Q: The target, a STAS domain-containing protein, has a single tryptophan at the very end of its chain. How does the starting nanobody meet it?

Target: MKFKIDTKEKILIVHPEIPRLDVNLSVEFARSITDLPELKDRNLILDMALVPEIDEAGLMAILTVYQQQYDSRQSCAITGLNNTLTGILRESYEDLNITPTLAEAIDIVMMESLERELMEGEEW

Nanobody: DVQLVESGGGLVQAGGSLRLSCAASGFTLSRYTMYWGRQAPGKGREWVSDIYPSGNGTYYASSVKGRFTISRDNAKNTLYLQMNNLKPEDTALYYCVKVQFDAITKAYPVWGQGTQVTVSS

Predicted starting complex, target first:
Amino acid sequence: MKFKIDTKEKILIVHPEIPRLDVNLSVEFARSITDLPELKDRNLILDMALVPEIDEAGLMAILTVYQQQYDSRQSCAITGLNNTLTGILRESYEDLNITPTLAEAIDIVMMESLERELMEGEEW
Amino acid sequence: DVQLVESGGGLVQAGGSLRLSCAASGFTLSRYTMYWGRQAPGKGREWVSDIYPSGNGTYYASSVKGRFTISRDNAKNTLYLQMNNLKPEDTALYYCVKVQFDAITKAYPVWGQGTQVTVSS
């Protein structure tokens, strides 16, 4: 599966570059991202702006990757989704970190990462 | 103004249960990671539990895991801590915490005033 990554100190930004995310690519999508060695100990941003078509199976693959980050006590945000796809996800998951822009996605995951650092390693 | 007001503390016998509440105002609770902490007499503050805004993760200190459950009610803008099988070592002032962000001073915690939990043997 084709994608670009941008690796920062605490964030991995993944830019999938595929014409359609559907049932045919859902397992490969989730596996390819979660197996990235660069993701270890990093928050994740999924920038879907270069994936023009995403069906229901594709949205579930995105949610799988999203949830696996929080299972590992890391953060995730999704950007580059249109309003229709955002609405579909929000019907089942009210409080997902879905943002209109990459800058907002970065801000959210960095805020959550800073929160964890402040609260985890310091005197309360 | 961000405010956090805890309630539900009290005196309870060992093995008993209490549910603490944290009423939030000045922000939408469901958009932020919320934390429970406690401070026992003569000791430092201790992280107890937290819940992520996406409803996708709850986390617990090893000393309370399996006995305490964090939850929230978004419609009431309220955070909860259900405490079961209470032990004398759970005696503490319990408080909820939110991290506030400031462009100049970075991130800093905002504490509630706390609610006292006393567990007698």

A: With each chain numbered sequentially, not by an antibody scheme, that is target Trp124, and the binder's Tyr35, Arg45, Trp47, Val97 and Trp111 gather around it. The binder's CDR3 loop lies along the target helix from Met111 to Met119, while CDR2 meets target Tyr66, Tyr70 and Arg73. Every structure and binding outcome here is computed, not measured.

Q: What happens with Y52F/Y108F?

A: Binder Tyr52 rests against target Tyr70 and Arg116 and hydrogen-bonds to the arginine, while binder Tyr108 grazes target Leu118. The mutant scores far below the start, which remains the current lead. No reliable binding position emerges. Losing the Tyr52 hydroxyl is a plausible cause, but the two changes aren't separated.

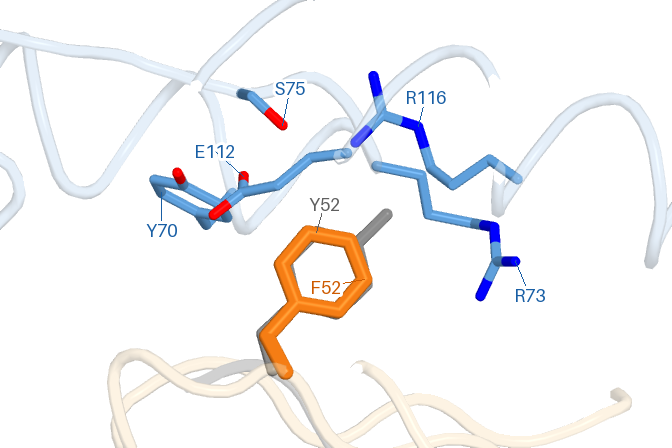
Y52F, with the old side chain gray, the new one orange and target residues blue, including Tyr70, Arg73 and Arg116. The close-ups each come from a single predicted structure, whose polar contacts are dashed; the text counts only contacts that most of the models share.

Q: And P53A/F101K?

A: Pro53 in CDR2 brushes target Asp95 and Glu112, and Phe101 in CDR3 lies against target Met111 and Glu115. Predicted affinity increases, making this the current lead. Ala53 still brushes Asp95, and Lys101 keeps only Met111. Binder Tyr35 replaces Thr33 in hydrogen-bonding to Glu115 and, like Trp47, leaves target Trp124. Binder Tyr52 and Ser54 gain hydrogen bonds to target Arg73 and Glu112, respectively. That rearrangement may explain the gain, though neither change can take sole credit.

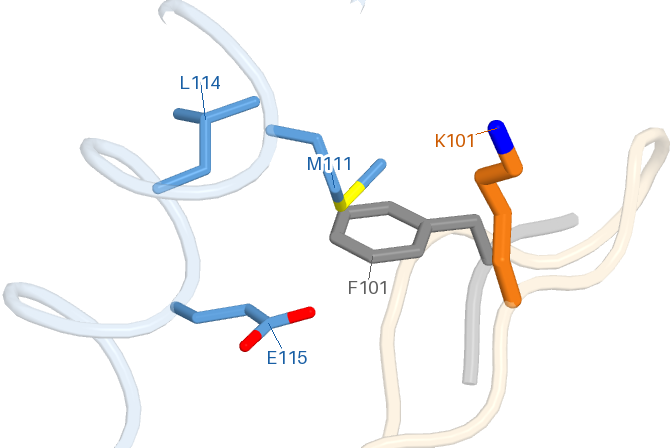
F101K beside target Met111, Leu114 and Glu115.

Q: What does S54D do?

A: Ser54 in CDR2 hydrogen-bonds to target Tyr70, Asn97 and Glu112. Aspartate is predicted to be very damaging, and the complex can't be modelled with confidence. A negative charge so near Glu112 is probably repelled.

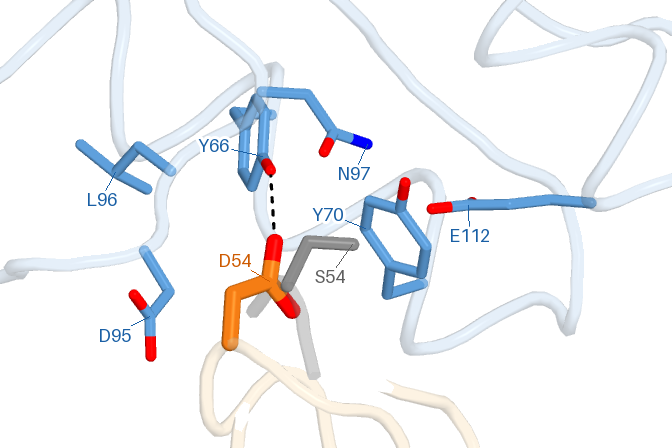
S54D among target Tyr70, Asp95, Asn97 and Glu112.

Q: How about S54Y/G55V?

A: Ser54 has those same partners, and the backbone of binder Gly55 hydrogen-bonds to target Gln67. The pair scores far below the current lead, with no dependable placement. Either larger side chain could crowd this part of CDR2.

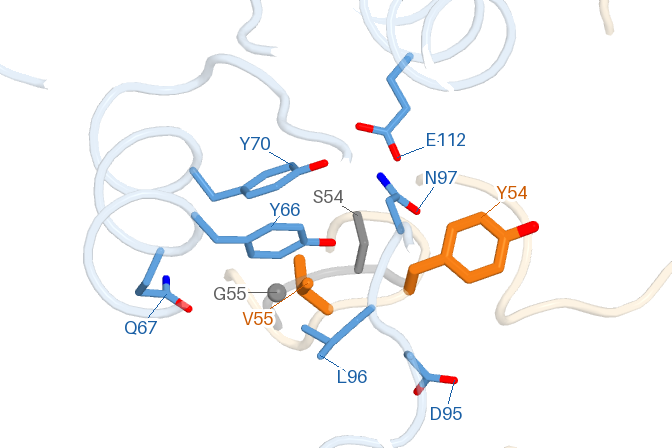
S54Y/G55V with target Tyr66, Gln67, Tyr70 and Glu112.

Q: What about G55A/V97F?

A: Besides Gly55 and its bond to target Gln67, this involves Val97 in CDR3, which sits against target Met119 and Trp124. Predicted affinity decreases sharply, and the binding position is uncertain. The loop may need glycine's backbone freedom, or phenylalanine may not fit the valine's space.

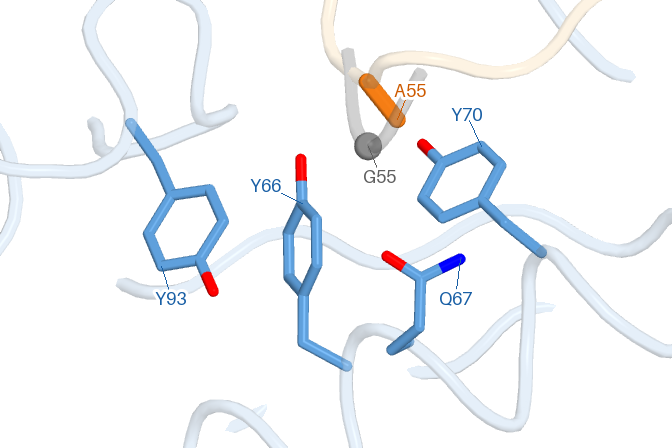
G55A near target Tyr66, Gln67 and Tyr70.

Q: How does Y52D fare?

A: In the current lead, Tyr52 leans on target Tyr70 and Arg116 and hydrogen-bonds to Arg73 and Arg116. The change is predicted to be very harmful, leaving no trustworthy complex. An acid might seem to suit the arginines, but aspartate probably lacks the reach and flat surface of tyrosine.

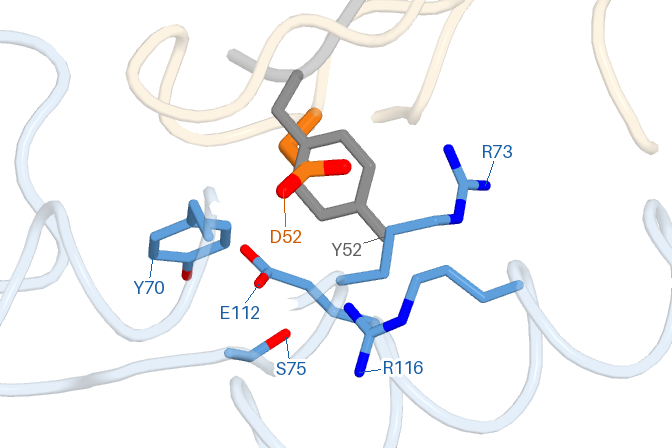
Y52D facing target Tyr70, Arg73 and Arg116.

Q: And Y52R?

A: It replaces the same ring and hydrogen-bonding hydroxyl. This mutant also scores far below the current lead and has no reliable placement. Arginine is long enough, but it likely brings positive charge too close to the target's arginines.

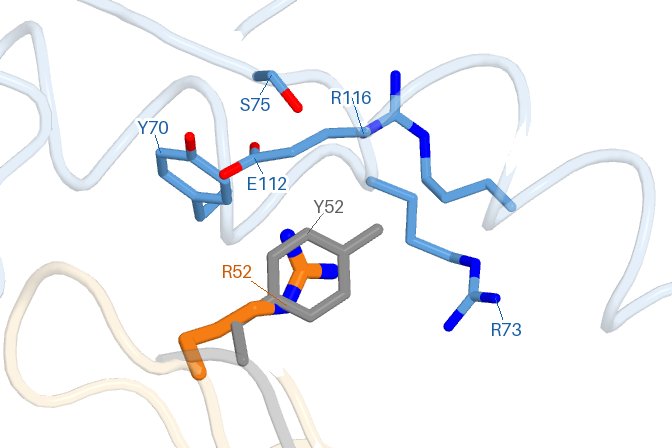
Y52R with target Tyr70, Arg73 and Arg116.

Q: What comes of N56G/T105G?

A: Neither Asn56 in CDR2 nor Thr105 in CDR3 touches the target consistently. The pair is predicted to be advantageous and is carried forward. Gly56 skims target Gln67 and Tyr70, while Gly105 still has no lasting contact. The binder gains a backbone hydrogen bond from Ser54 to target Tyr66 and loses the one from Gly55 to Gln67, and its Asp50 comes near the like-charged target Glu120. Glycine may let either loop settle more comfortably, but the contacts give no clear explanation.

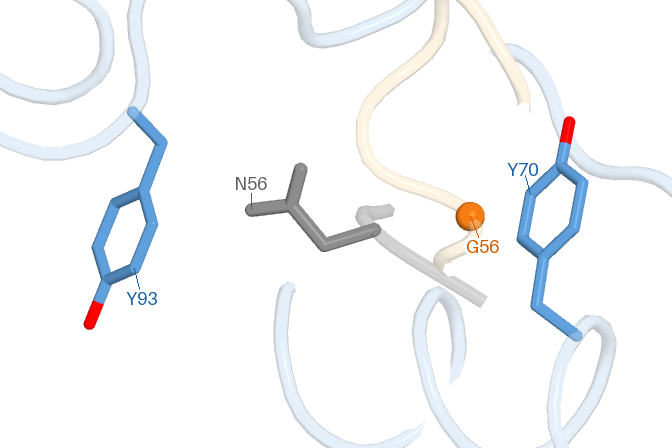
N56G near target Tyr70 and Tyr93.

Q: What if K101F puts the phenylalanine back?

A: Binder Lys101 rests only on target Met111. The mutant scores above the current lead and takes its place. Phe101 covers target Met111, Leu114 and Glu115, and binder Ala107 now meets target Leu118. The ring probably suits this largely nonpolar helix face better than a charged chain, which suggests that P53A/F101K gains despite its lysine.

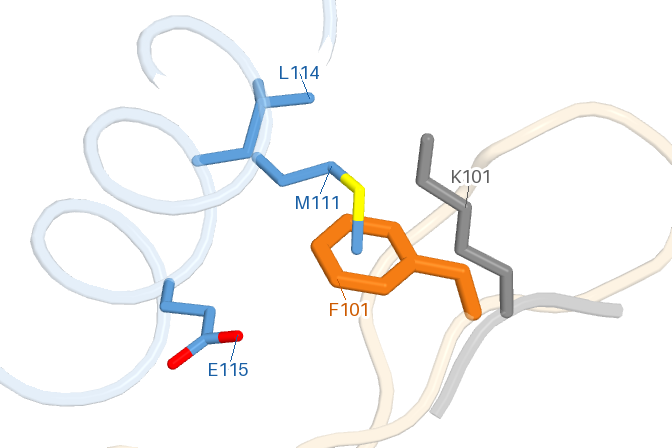
K101F against target Met111, Leu114 and Glu115.

Q: Where does Y35Q/D50M land?

A: Tyr35 in CDR1 hydrogen-bonds to target Glu115 and presses on Met119, while Asp50 in CDR2 forms a salt bridge with target Arg73. Predicted affinity decreases greatly. The binder shifts, Gln35 only grazes target Glu115, Met119 and Trp124, and Met50 lies on Met119. Binder Val97 and Val99 lose that methionine, and Tyr52 loses its bond to Arg73. The original polar pairings may hold the nonpolar contacts in register.

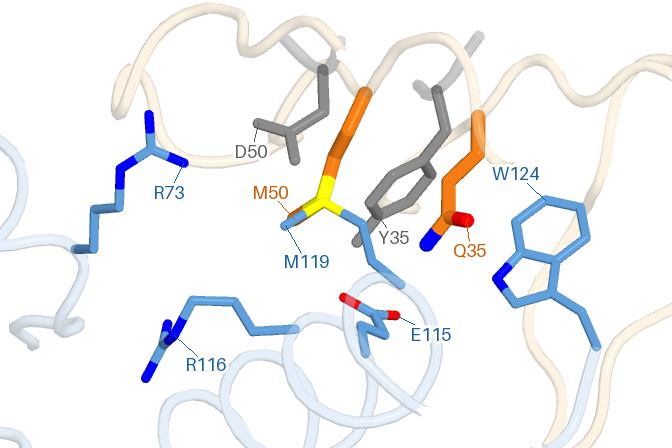
Y35Q/D50M with target Arg73, Glu115, Met119 and Trp124.

Q: What about S30N/Y35R?

A: Ser30 in CDR1 has no consistent partner, and Tyr35 holds target Glu115 and Met119. The combination is predicted to be severely damaging, and no convincing complex forms. Losing the tyrosine is the likelier cause, although S30N can't be excluded.

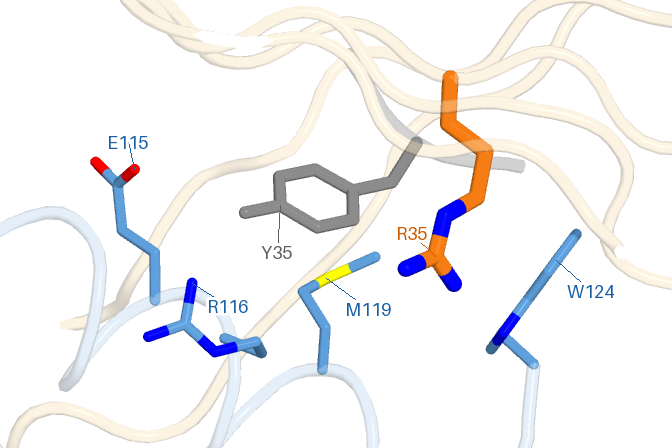
Y35R near target Glu115, Arg116 and Met119.

Q: And G56Y/V97T?

A: Binder Gly56 lightly touches target Gln67 and Tyr70, and Val97 sits against target Met119 and Trp124. This mutant scores far below the current lead. Tyr56 spreads over target Tyr66, Gln67, Tyr93 and Leu96, with a backbone hydrogen bond to Gln67, while Thr97 keeps only Met119. Among other rearrangements, binder Tyr35 and Ser54 lose their bonds to target Glu115 and Tyr66, respectively. Added contacts apparently don't make up for a disturbed CDR2 or a polar group in a greasy spot.

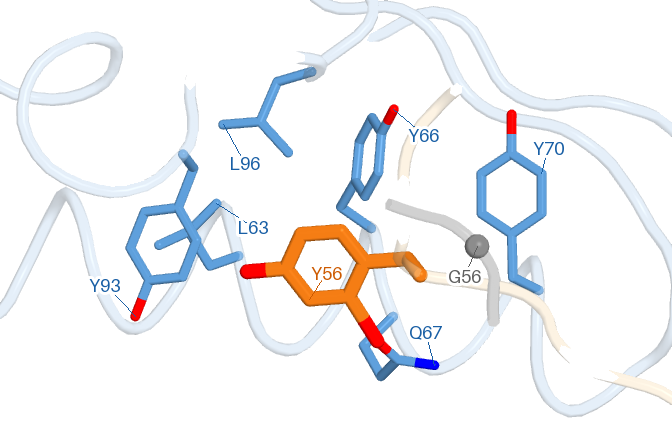
G56Y among target Tyr66, Gln67, Tyr93 and Leu96.

Q: What does K106G do?

A: Lys106 in CDR3 makes no lasting contact with the target. Its replacement is predicted to be very harmful. Gly106 makes none either, yet binder Tyr35 loses its bond to target Glu115, and Ala107 leaves target Leu118. The effect looks indirect, perhaps through a looser loop or less attraction to an acidic target.

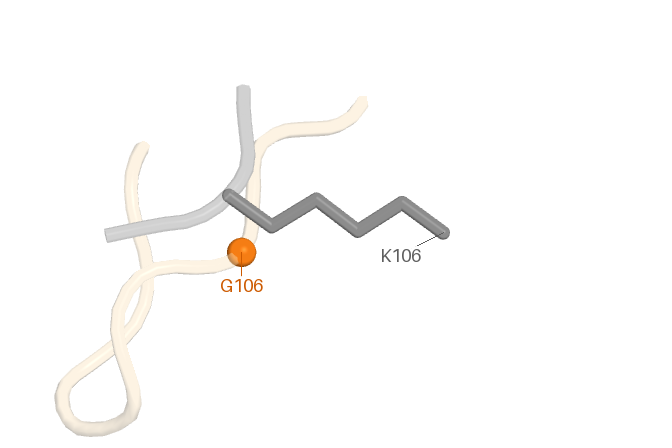
K106G, with no target residue near enough to draw.

Q: How does S54G compare?

A: Binder Ser54 now hydrogen-bonds to target Tyr70 and Glu112, and through its backbone to Tyr66. Glycine is predicted to be tolerated, scoring about level, and the current lead stays. Only the backbone bond survives, so the serine hydroxyl seems to add little overall.

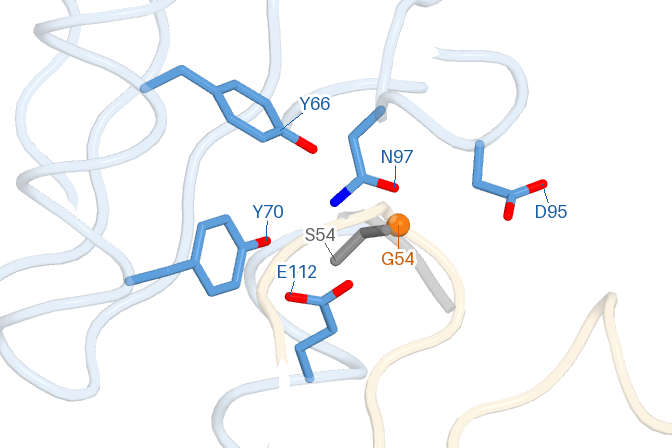
S54G beside target Tyr66, Tyr70 and Glu112.

Q: And S54N/A107P?

A: Ser54 has the bonds just described, and Ala107 in CDR3 touches target Leu118. Predicted affinity increases, and both changes enter the current lead. Asn54 keeps the serine's bonds and nestles against target Tyr70 and Asn97. Pro107 covers target Leu114 as well as Leu118, although binder Tyr52 no longer leans on target Arg116. Asparagine may fill the space without aspartate's charge, and proline may stiffen CDR3, but their shares are unknown.

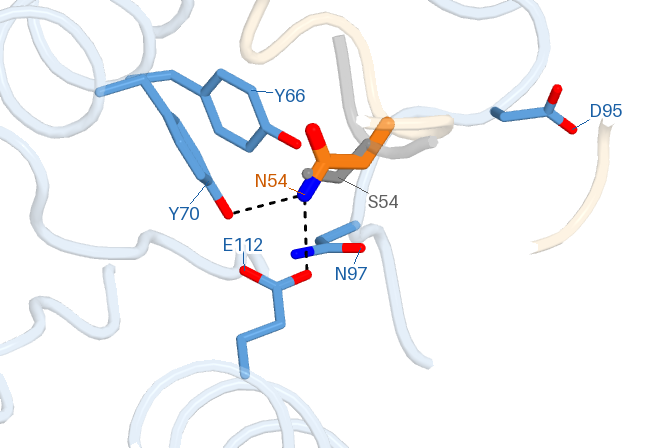
S54N with target Tyr66, Tyr70, Asn97 and Glu112.

Q: Which design is best overall?

A: That one, which scores far above the start and has a confidently modelled interface. It carries P53A/S54N/N56G/T105G/A107P, with Phe101 restored.

Its sequence: DVQLVESGGGLVQAGGSLRLSCAASGFTLSRYTMYWGRQAPGKGREWVSDIYANGGGTYYASSVKGRFTISRDNAKNTLYLQMNNLKPEDTALYYCVKVQFDAIGKPYPVWGQGTQVTVSS

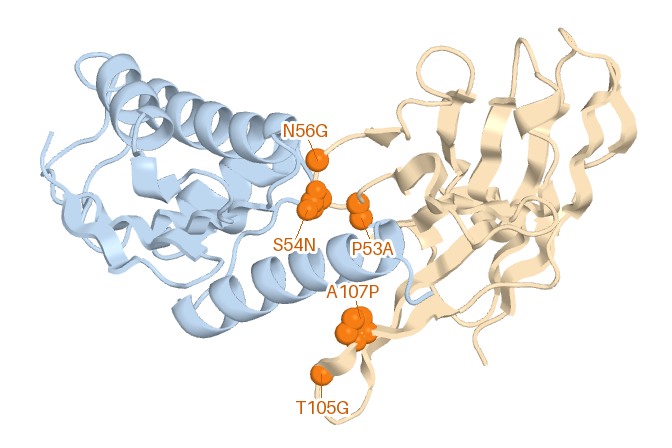
The whole final complex, with the target pale blue, the binder pale orange and side chains that differ from the start as orange spheres.

Q: So what does this target want from a binder?

A: The predictions favor nonpolar cover for target Met111, Leu114, Leu118, Met119 and Trp124. The binder supplies it through Val97, Val99, Phe101, Pro107 and Pro109, helped by framework Arg45 and Trp47. At position 101, an aromatic ring is preferred to lysine.

Beside that patch, they favor matched polar partners: binder Tyr35 for target Glu115, binder Asp50 for target Arg73, and binder Tyr52 and Tyr59 around target Tyr70 and Arg73, with Tyr52 also bonding to Arg116. Binder position 54 suits something small and neutral, whether asparagine, serine or glycine. Glycines at 55 and 56 are favored too, though that evidence comes only from paired changes.

They argue against charge at binder position 52, an acid at 54, bulky side chains from 54 to 56, and replacing Tyr35 or Val97, with those last cautions again resting on paired changes. They also favor keeping Lys106 over glycine, even though it has no steady partner on the target.